# An antibody Fv against pyridoxine/pyridoxamine 5'-phosphate oxidase

The target was pyridoxine/pyridoxamine 5'-phosphate oxidase from Micrococcales, possibly a single domain of it.

Target sequence: MTLDPQDRAAIAAHVREEGRGIVATVTPDGEPEAALVGITALDDGTLIFNVVPWARKLANIEANGRAAVVVGTTARVSVQFEGAATITEGDEAEHFAAEFERLMPGSKSRYEGYEVVVVRPEWLRVYDVSHRPPLVVEAAW

Starting heavy and light chains, each numbered sequentially: VH: EVQLQQSGAELVRPGASVKLSCTASGFTITRVSMHWVKQRPEQGLEWIGRIDAKYGDTEYDPSFQGKATITADTSSNTAYLELSSLTSEDTAVYYCTRARRRGIAGFDYWGQGTSVTVSS VL: DIQMTQSPASLSASVGETVTITCRASGNIEHWFAWYQQKQGKSPQLLVYNANELEDGVPSRFSGSGSGTQYSLKINSLQPEDFGSYYCQHLLYDAPRTFGGGTKLEVK

Co-folded model of the target and the binder:
Amino acid sequence: MTLDPQDRAAIAAHVREEGRGIVATVTPDGEPEAALVGITALDDGTLIFNVVPWARKLANIEANGRAAVVVGTTARVSVQFEGAATITEGDEAEHFAAEFERLMPGSKSRYEGYEVVVVRPEWLRVYDVSHRPPLVVEAAW
Amino acid sequence: EVQLQQSGAELVRPGASVKLSCTASGFTITRVSMHWVKQRPEQGLEWIGRIDAKYGDTEYDPSFQGKATITADTSSNTAYLELSSLTSEDTAVYYCTRARRRGIAGFDYWGQGTSVTVSS
Amino acid sequence: DIQMTQSPASLSASVGETVTITCRASGNIEHWFAWYQQKQGKSPQLLVYNANELEDGVPSRFSGSGSGTQYSLKINSLQPEDFGSYYCQHLLYDAPRTFGGGTKLEVK
Repeated sequence: MTLDPQDRAAIAAHVREEGRGIVATVTPDGEPEAALVGITALDDGTLIFNVVPWARKLANIEANGRAAVVVGTTARVSVQFEGAATITEGDEAEHFAAEFERLMPGSKSRYEGYEVVVVRPEWLRVYDVSHRPPLVVEAAW
Repeated sequence: EVQLQQSGAELVRPGASVKLSCTASGFTITRVSMHWVKQRPEQGLEWIGRIDAKYGDTEYDPSFQGKATITADTSSNTAYLELSSLTSEDTAVYYCTRARRRGIAGFDYWGQGTSVTVSS
Repeated sequence: DIQMTQSPASLSASVGETVTITCRASGNIEHWFAWYQQKQGKSPQLLVYNANELEDGVPSRFSGSGSGTQYSLKINSLQPEDFGSYYCQHLLYDAPRTFGGGTKLEVK
């Protein structure tokens, strides 16, 4: 019933089902910032989203290479991710853009100028409120 | 280094068609959007349209619908602009240019231009 | 579709002066906007992308500003090589990427 955080493909399927998440980043001065994004995941757990090149979250990722992500904010099961964030370039960007477009048809990642960001989680927490008390399980990846 | 090499000048009669070429070096056209721009004598720049050779998408300014056809040949790394039913209004320099898919809103490299003269 | 209104159409200035060229968009284009320079007989060249970022090799005396519907290109301390024509352009996705009418910058 509860998502197994060691099952990367099951976690990724949950991210794809939710389709949106909150990405949190930190400014160079240590201030937290968060924004809602369209987000998907590959079966290895890699998270993908796109963003305009003038977005504040891009400057934050450029400065420190870190992000946190929450998906399922209105679902009975939410997943928290923490890990490395990369602004992709060259062949890597085109690969992840193609995967995003395959998984989320009509994506803006085909538009000229958009950036493609990946988050590679190092830690996650599954929080399942369908139980009393809620079930909480964590994993390191 | 990035270069866009365009085909040579064209002198054509009204009613004919012409096909202009733009060969890229230093990058692969499937990694960018290729655009075409018209400049008539003593006039400004007019956007004609674009092709994304990776996805096969084309887009045209409404004023060039039915006039212009943009294609690409990925094996020769070349984009093409075909102009049909030529009139004196088509006399212009035609530029090819690119837009990177990532990070930049702007046309960062331009070809040298191809002069098309339509005269009877 | 979005129209770009560029002004002035022509401008005379001396070396060492500071000039400003403006563009107004008929609809919101955020930072989907660029400036180009075209010298007589040459192809256009990108000066500013994303409304306010200088292309590599462009001198710091050039600066772009604005967002939404109002944009400016400022050239501090004009040099002889800065004379020529300037064009703005919007690059909003899914719309014709229209140019402004141009500004001819002439000496004196």

All structures and binding effects described here are model predictions, and experiments might show otherwise.

## The CDR3 loops

In the first trial, light p.Tyr93Pro tightened the binder's predicted hold on the target. The tyrosine, in CDR-L3, had hydrogen-bonded to target Lys108 and rested against Lys108, Tyr111 and Tyr114. Proline only grazed Tyr114, while light Glu30 gained a hydrogen bond to target Trp54. Proline restricts the backbone, so a better-set loop may have outweighed the lost contacts. This variant became the current lead.

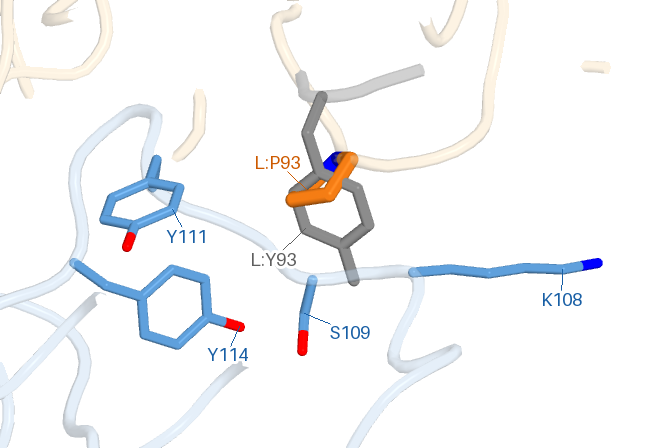
Light p.Tyr93Pro with target Lys108, Tyr111 and Tyr114, showing the old side chain in gray, the new one in orange and target residues in blue. Throughout, dashed lines are the polar contacts of just the one model drawn; a bond that most other predictions lack is treated as absent in the text.

The heavy p.Arg102His mutation, in CDR-H3, seemed to hurt predicted binding. Arginine had formed a salt bridge with target Glu94 and lain against Val116, whereas histidine made only a hydrogen bond to the backbone of target Tyr114. Shorter and mostly uncharged, histidine probably could not replace arginine's reach and charge. Arg102 was kept.

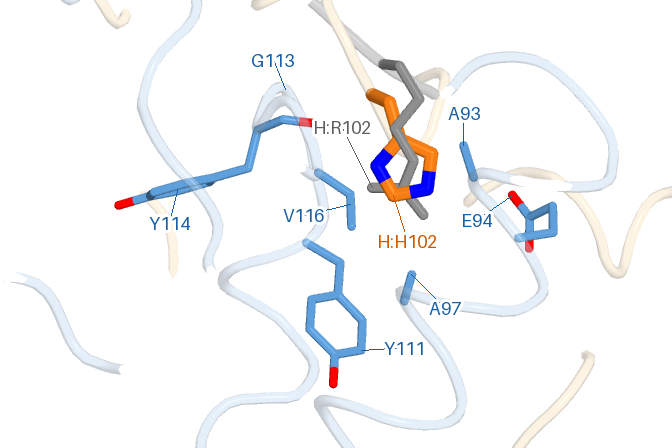
Heavy p.Arg102His with target Glu94, Tyr114 and Val116.

In the heavy p.Ala105Leu variant, predicted recognition of the target was poorer. This CDR-H3 alanine had just brushed target Gly113, and leucine reached Trp54, Glu112 and Gly113. Heavy Gly103 gained a backbone hydrogen bond to target Glu115, but the salt bridge from heavy Arg50 to target Glu112 disappeared, as did the hydrogen bond from light Glu30 to target Trp54. Leucine may have been large enough to displace its neighbors, and it was not adopted.

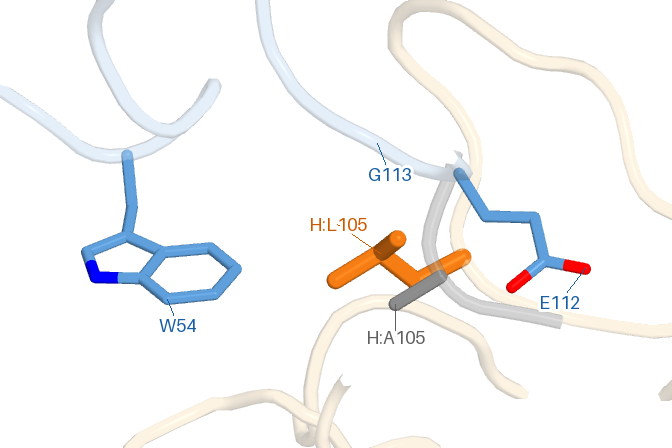
Heavy p.Ala105Leu with target Trp54, Glu112 and Gly113.

With heavy p.Gly103Leu, the modelled hold on the target loosened sharply. The glycine had joined CDR-H3 to target Gly113 through a backbone-to-backbone hydrogen bond. The leucine variant could not be placed reliably on the target, so its contacts were unknown. Such a close approach of main chains plausibly depended on glycine's small size or flexibility. The current lead stood.

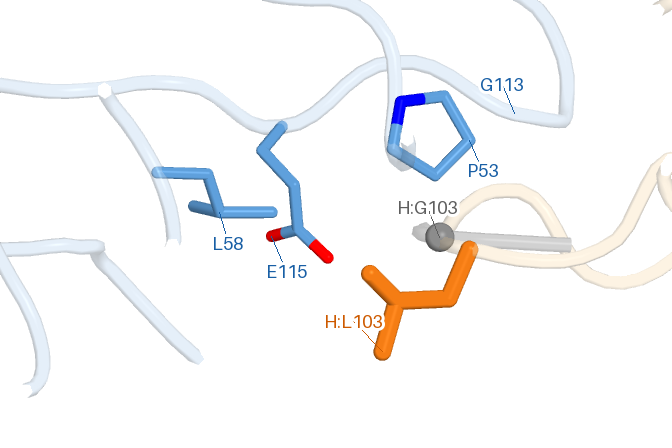
Heavy p.Gly103Leu with target Pro53, Gly113 and Glu115.

## The acidic patch at target Asp91 and Glu94

The heavy p.Arg31Tyr mutation seemed to do little to predicted binding. In CDR-H1, arginine had made a salt bridge with target Asp91. Tyrosine hydrogen-bonded to the same aspartate and leaned against target Glu94. A neutral polar group apparently served about as well as a charge here, and Arg31 stayed.

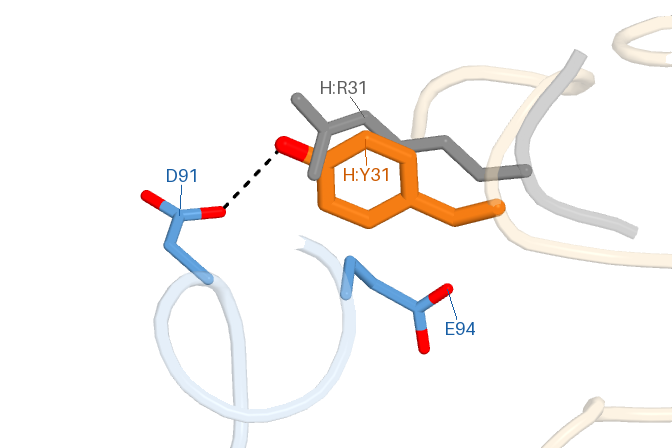
Heavy p.Arg31Tyr with target Asp91 and Glu94.

In the heavy p.Arg101Lys variant, computed recognition of the target was better. This CDR-H3 arginine had combined a salt bridge to target Glu94 with a backbone hydrogen bond to Gly113. Lysine gave up the salt bridge, kept the bond to Gly113 and added main-chain pairing with target Tyr114. The slimmer side chain, still positive, may have let the two backbones fit together more closely. This variant became the current lead.

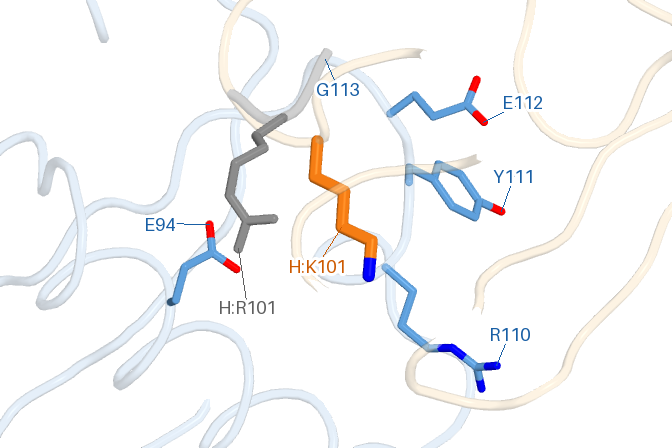
Heavy p.Arg101Lys with target Glu94, Glu112 and Gly113.

## Around target Trp54 and Gly113

With light p.Asn50Leu, the binder's predicted hold loosened. The CDR-L2 asparagine had rested against target Trp54, and leucine touched both Trp54 and Pro53. Light Trp32 shifted from target Val52 to Pro53, light Glu30 lost its hydrogen bond to Trp54, and heavy Arg31 lost contact with target Glu94. Although leucine suited a nonpolar surface, the accompanying rearrangement probably cost more than it gained. Asn50 was retained.

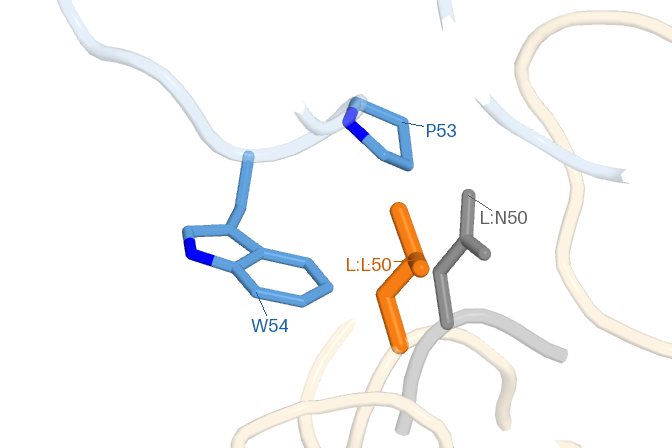
Light p.Asn50Leu with target Pro53 and Trp54.

The heavy p.Ile104Arg mutation seemed to hurt binding in the model. Both isoleucine and arginine at this CDR-H3 position merely skimmed target Gly113, so the local contacts did not explain the result. Elsewhere, heavy Arg50 lost its salt bridge with target Glu112, which suggested an indirect effect of adding charge to an already basic loop. The current lead was unchanged.

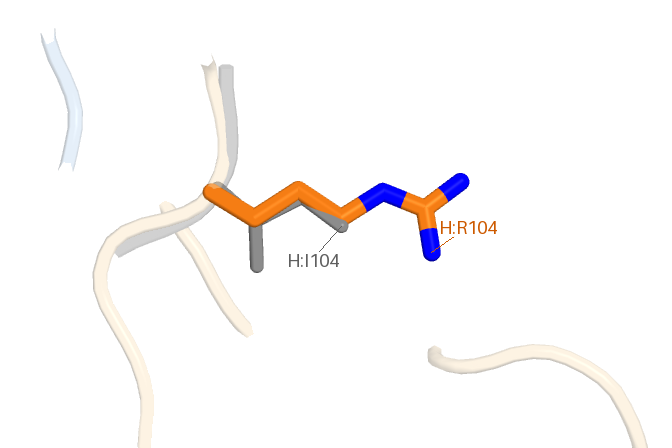
Heavy p.Ile104Arg, with no target residue near enough to be drawn.

In the heavy p.Ala105Val variant, predicted recognition of the target was better. Alanine had made no consistent contact in the current lead, whereas valine settled against target Trp54. Light Glu30 lost its contact with Trp54, and light Trp32 withdrew from target Glu112 and Gly113. Unlike leucine, however, valine left the salt bridge from heavy Arg50 in place. The two mutations were tested in different backgrounds, but together they suggested room for only a compact hydrophobic group. Val105 was carried forward in the current lead.

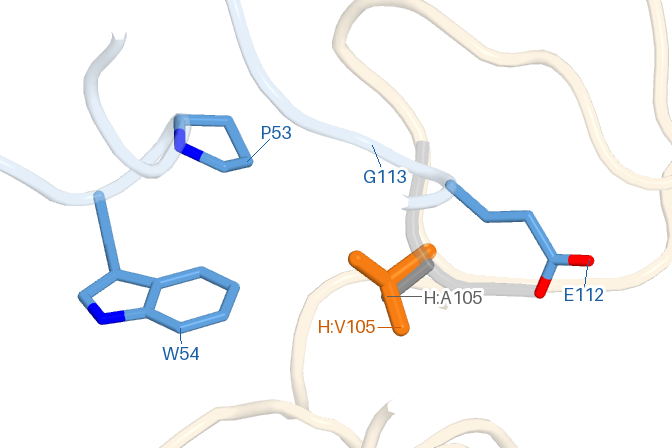
Heavy p.Ala105Val with target Trp54, Glu112 and Gly113.

## The target segment from Lys108 to Val116

With heavy p.Asp57Trp, the computed hold on the target became much looser. The CDR-H2 aspartate had formed a salt bridge with target Arg110, while tryptophan lay against target Glu101, Lys108 and Tyr111 instead. Heavy Tyr55 lost contact with Arg110, heavy Arg102 lost its hydrogen bond to the backbone of target Ser109, and light Pro93 moved from target Tyr111 to Ser109. The large ring evidently did not compensate for leaving Arg110 without its partners. Asp57 was kept.

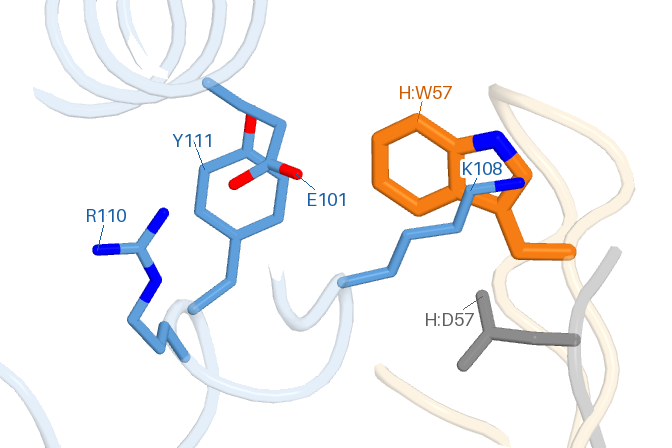
Heavy p.Asp57Trp with target Glu101, Lys108, Arg110 and Tyr111.

The heavy p.Arg102Gln mutation seemed to hurt predicted binding severely. In the current lead, arginine paired with target Glu94, hydrogen-bonded to the backbone at Ser109 and Tyr114, and lay against Val116. Glutamine touched only target Ala93. Heavy Gly103 gained a backbone bond to target Glu115, but heavy Arg31, Tyr55 and Arg100 lost contacts with target Glu94, Glu101 and Gly113, respectively. As with histidine, polarity alone appeared insufficient, and the mutation was dropped.

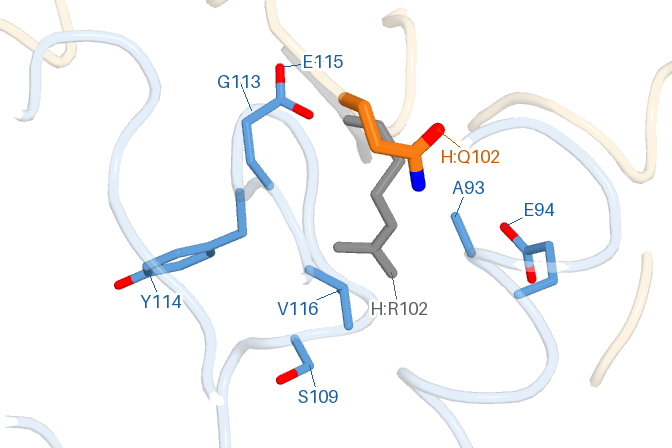
Heavy p.Arg102Gln with target Ala93, Glu94, Ser109, Tyr114 and Val116.

In the heavy p.Arg100Asn variant, modelled recognition of the target was poorer. This CDR-H3 arginine had made a main-chain hydrogen bond with target Gly113. Asparagine made no lasting contact, and heavy Arg102 also lost its bond to the backbone of target Tyr114. Since the lost bonds involved backbone atoms, the Arg100 side chain may have helped by maintaining the loop's shape. It was retained.

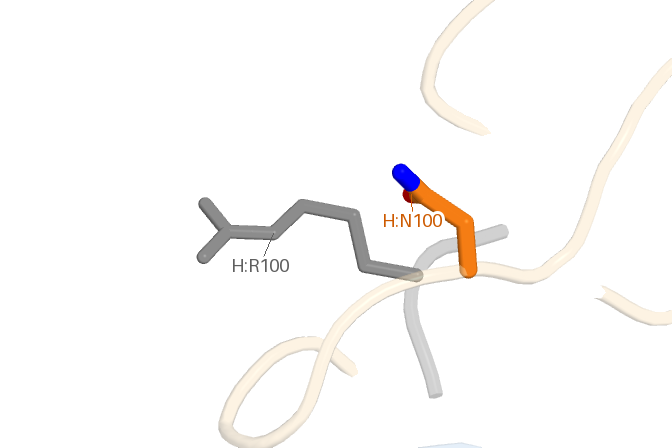
Heavy p.Arg100Asn, with no target residue within drawing range.

With heavy p.Ala99Phe, the predicted hold loosened greatly. Alanine, at the base of CDR-H3, had sat against target Glu112, and phenylalanine touched both Glu112 and Gly113. However, heavy His35 lost its hydrogen bond to Glu112, heavy Ser33 no longer nestled against that glutamate, and heavy Tyr55 left target Glu101. The ring probably crowded the polar pocket around Glu112. The current lead stood.

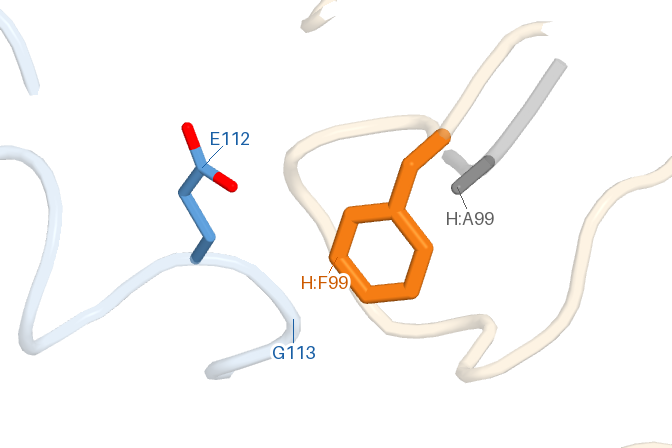
Heavy p.Ala99Phe with target Glu112 and Gly113.

## The helix carrying target Glu94

The heavy p.Arg31Asn mutation seemed to leave predicted binding about the same. Arginine had made a salt bridge with target Asp91 and touched Glu94, and asparagine kept only the Glu94 contact. Together with the tyrosine result, this suggested that the salt bridge contributed little. The current lead kept Arg31.

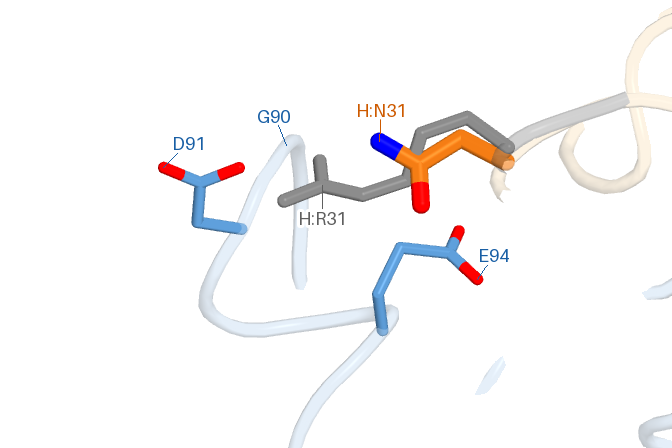
Heavy p.Arg31Asn with target Asp91 and Glu94.

In the heavy p.Arg102Glu variant, predicted recognition of the target was far poorer. Arginine's contacts with target Glu94, Ser109, Tyr114 and Val116 gave way to a hydrogen bond with the backbone of target Gly90. Heavy Lys54 and Lys101 formed salt bridges with Glu94, and heavy Gly103 bonded to target Glu115. Meanwhile, heavy Lys101 lost its pairing with Tyr114, and heavy Arg31 and Tyr55 lost contact with target Glu94 and Glu101, respectively. Like the other replacements, glutamate lacked arginine's long, positive side chain, and repulsion from Glu94 may have added to the cost. It was not adopted.

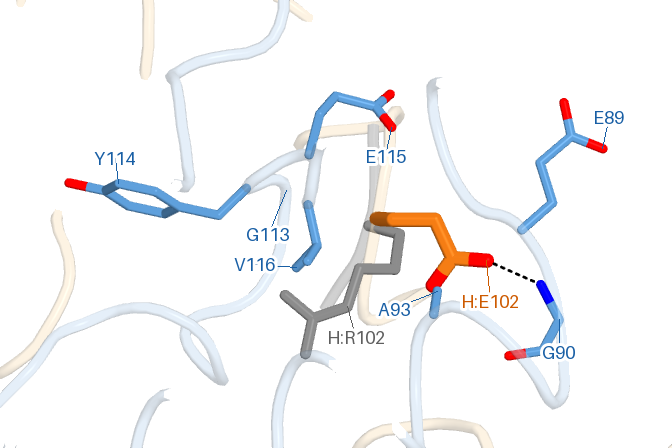
Heavy p.Arg102Glu with target Gly90, Tyr114 and Val116.

## The interface as a whole

The best design combined light p.Tyr93Pro, heavy p.Arg101Lys and heavy p.Ala105Val. It was predicted to bind far better than the starting Fv, and its interface was modelled with confidence.

Its sequence was: VH: EVQLQQSGAELVRPGASVKLSCTASGFTITRVSMHWVKQRPEQGLEWIGRIDAKYGDTEYDPSFQGKATITADTSSNTAYLELSSLTSEDTAVYYCTRARKRGIVGFDYWGQGTSVTVSS VL: DIQMTQSPASLSASVGETVTITCRASGNIEHWFAWYQQKQGKSPQLLVYNANELEDGVPSRFSGSGSGTQYSLKINSLQPEDFGSYYCQHLLPDAPRTFGGGTKLEVK

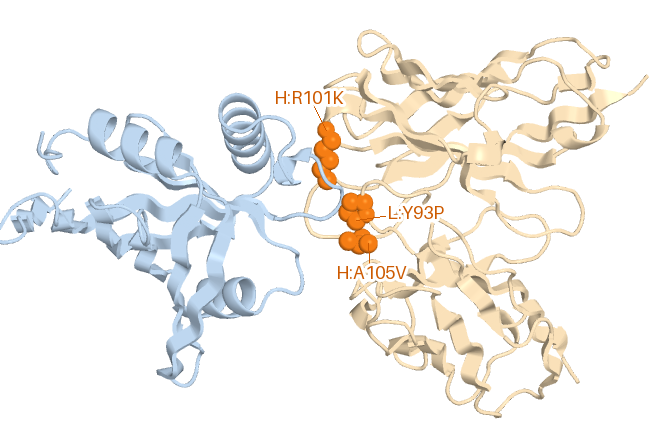
The final complex, with the target in pale blue, the binder in pale orange and side chains that differ from the start as orange spheres.

The predictions favored a polar pocket around target Glu112, with hydrogen bonds from heavy Ser33 and His35, salt bridges from heavy Arg50 and light Arg97, and a small residue at heavy 99. They also favored close backbone pairing with target Gly113 and Tyr114, supported by heavy Arg100, Lys101 and Gly103. Two charge pairs appeared important: heavy Arg102 with target Glu94, and heavy Asp57 with target Arg110. Heavy 31, by contrast, tolerated neutral replacements.

At target Trp54, the models preferred a compact valine at heavy 105, alongside light His31, Trp32 and Asn50. Near target Tyr111, they preferred proline to tyrosine at light 93. They argued against bulky groups at heavy 57, 99 and 103, leucine at heavy 105 or light 50, arginine at heavy 104, and replacing heavy Arg100 or Arg102. Added contact was generally disfavored when it came at the expense of the polar bonds holding the target's Arg110 to Tyr114 segment.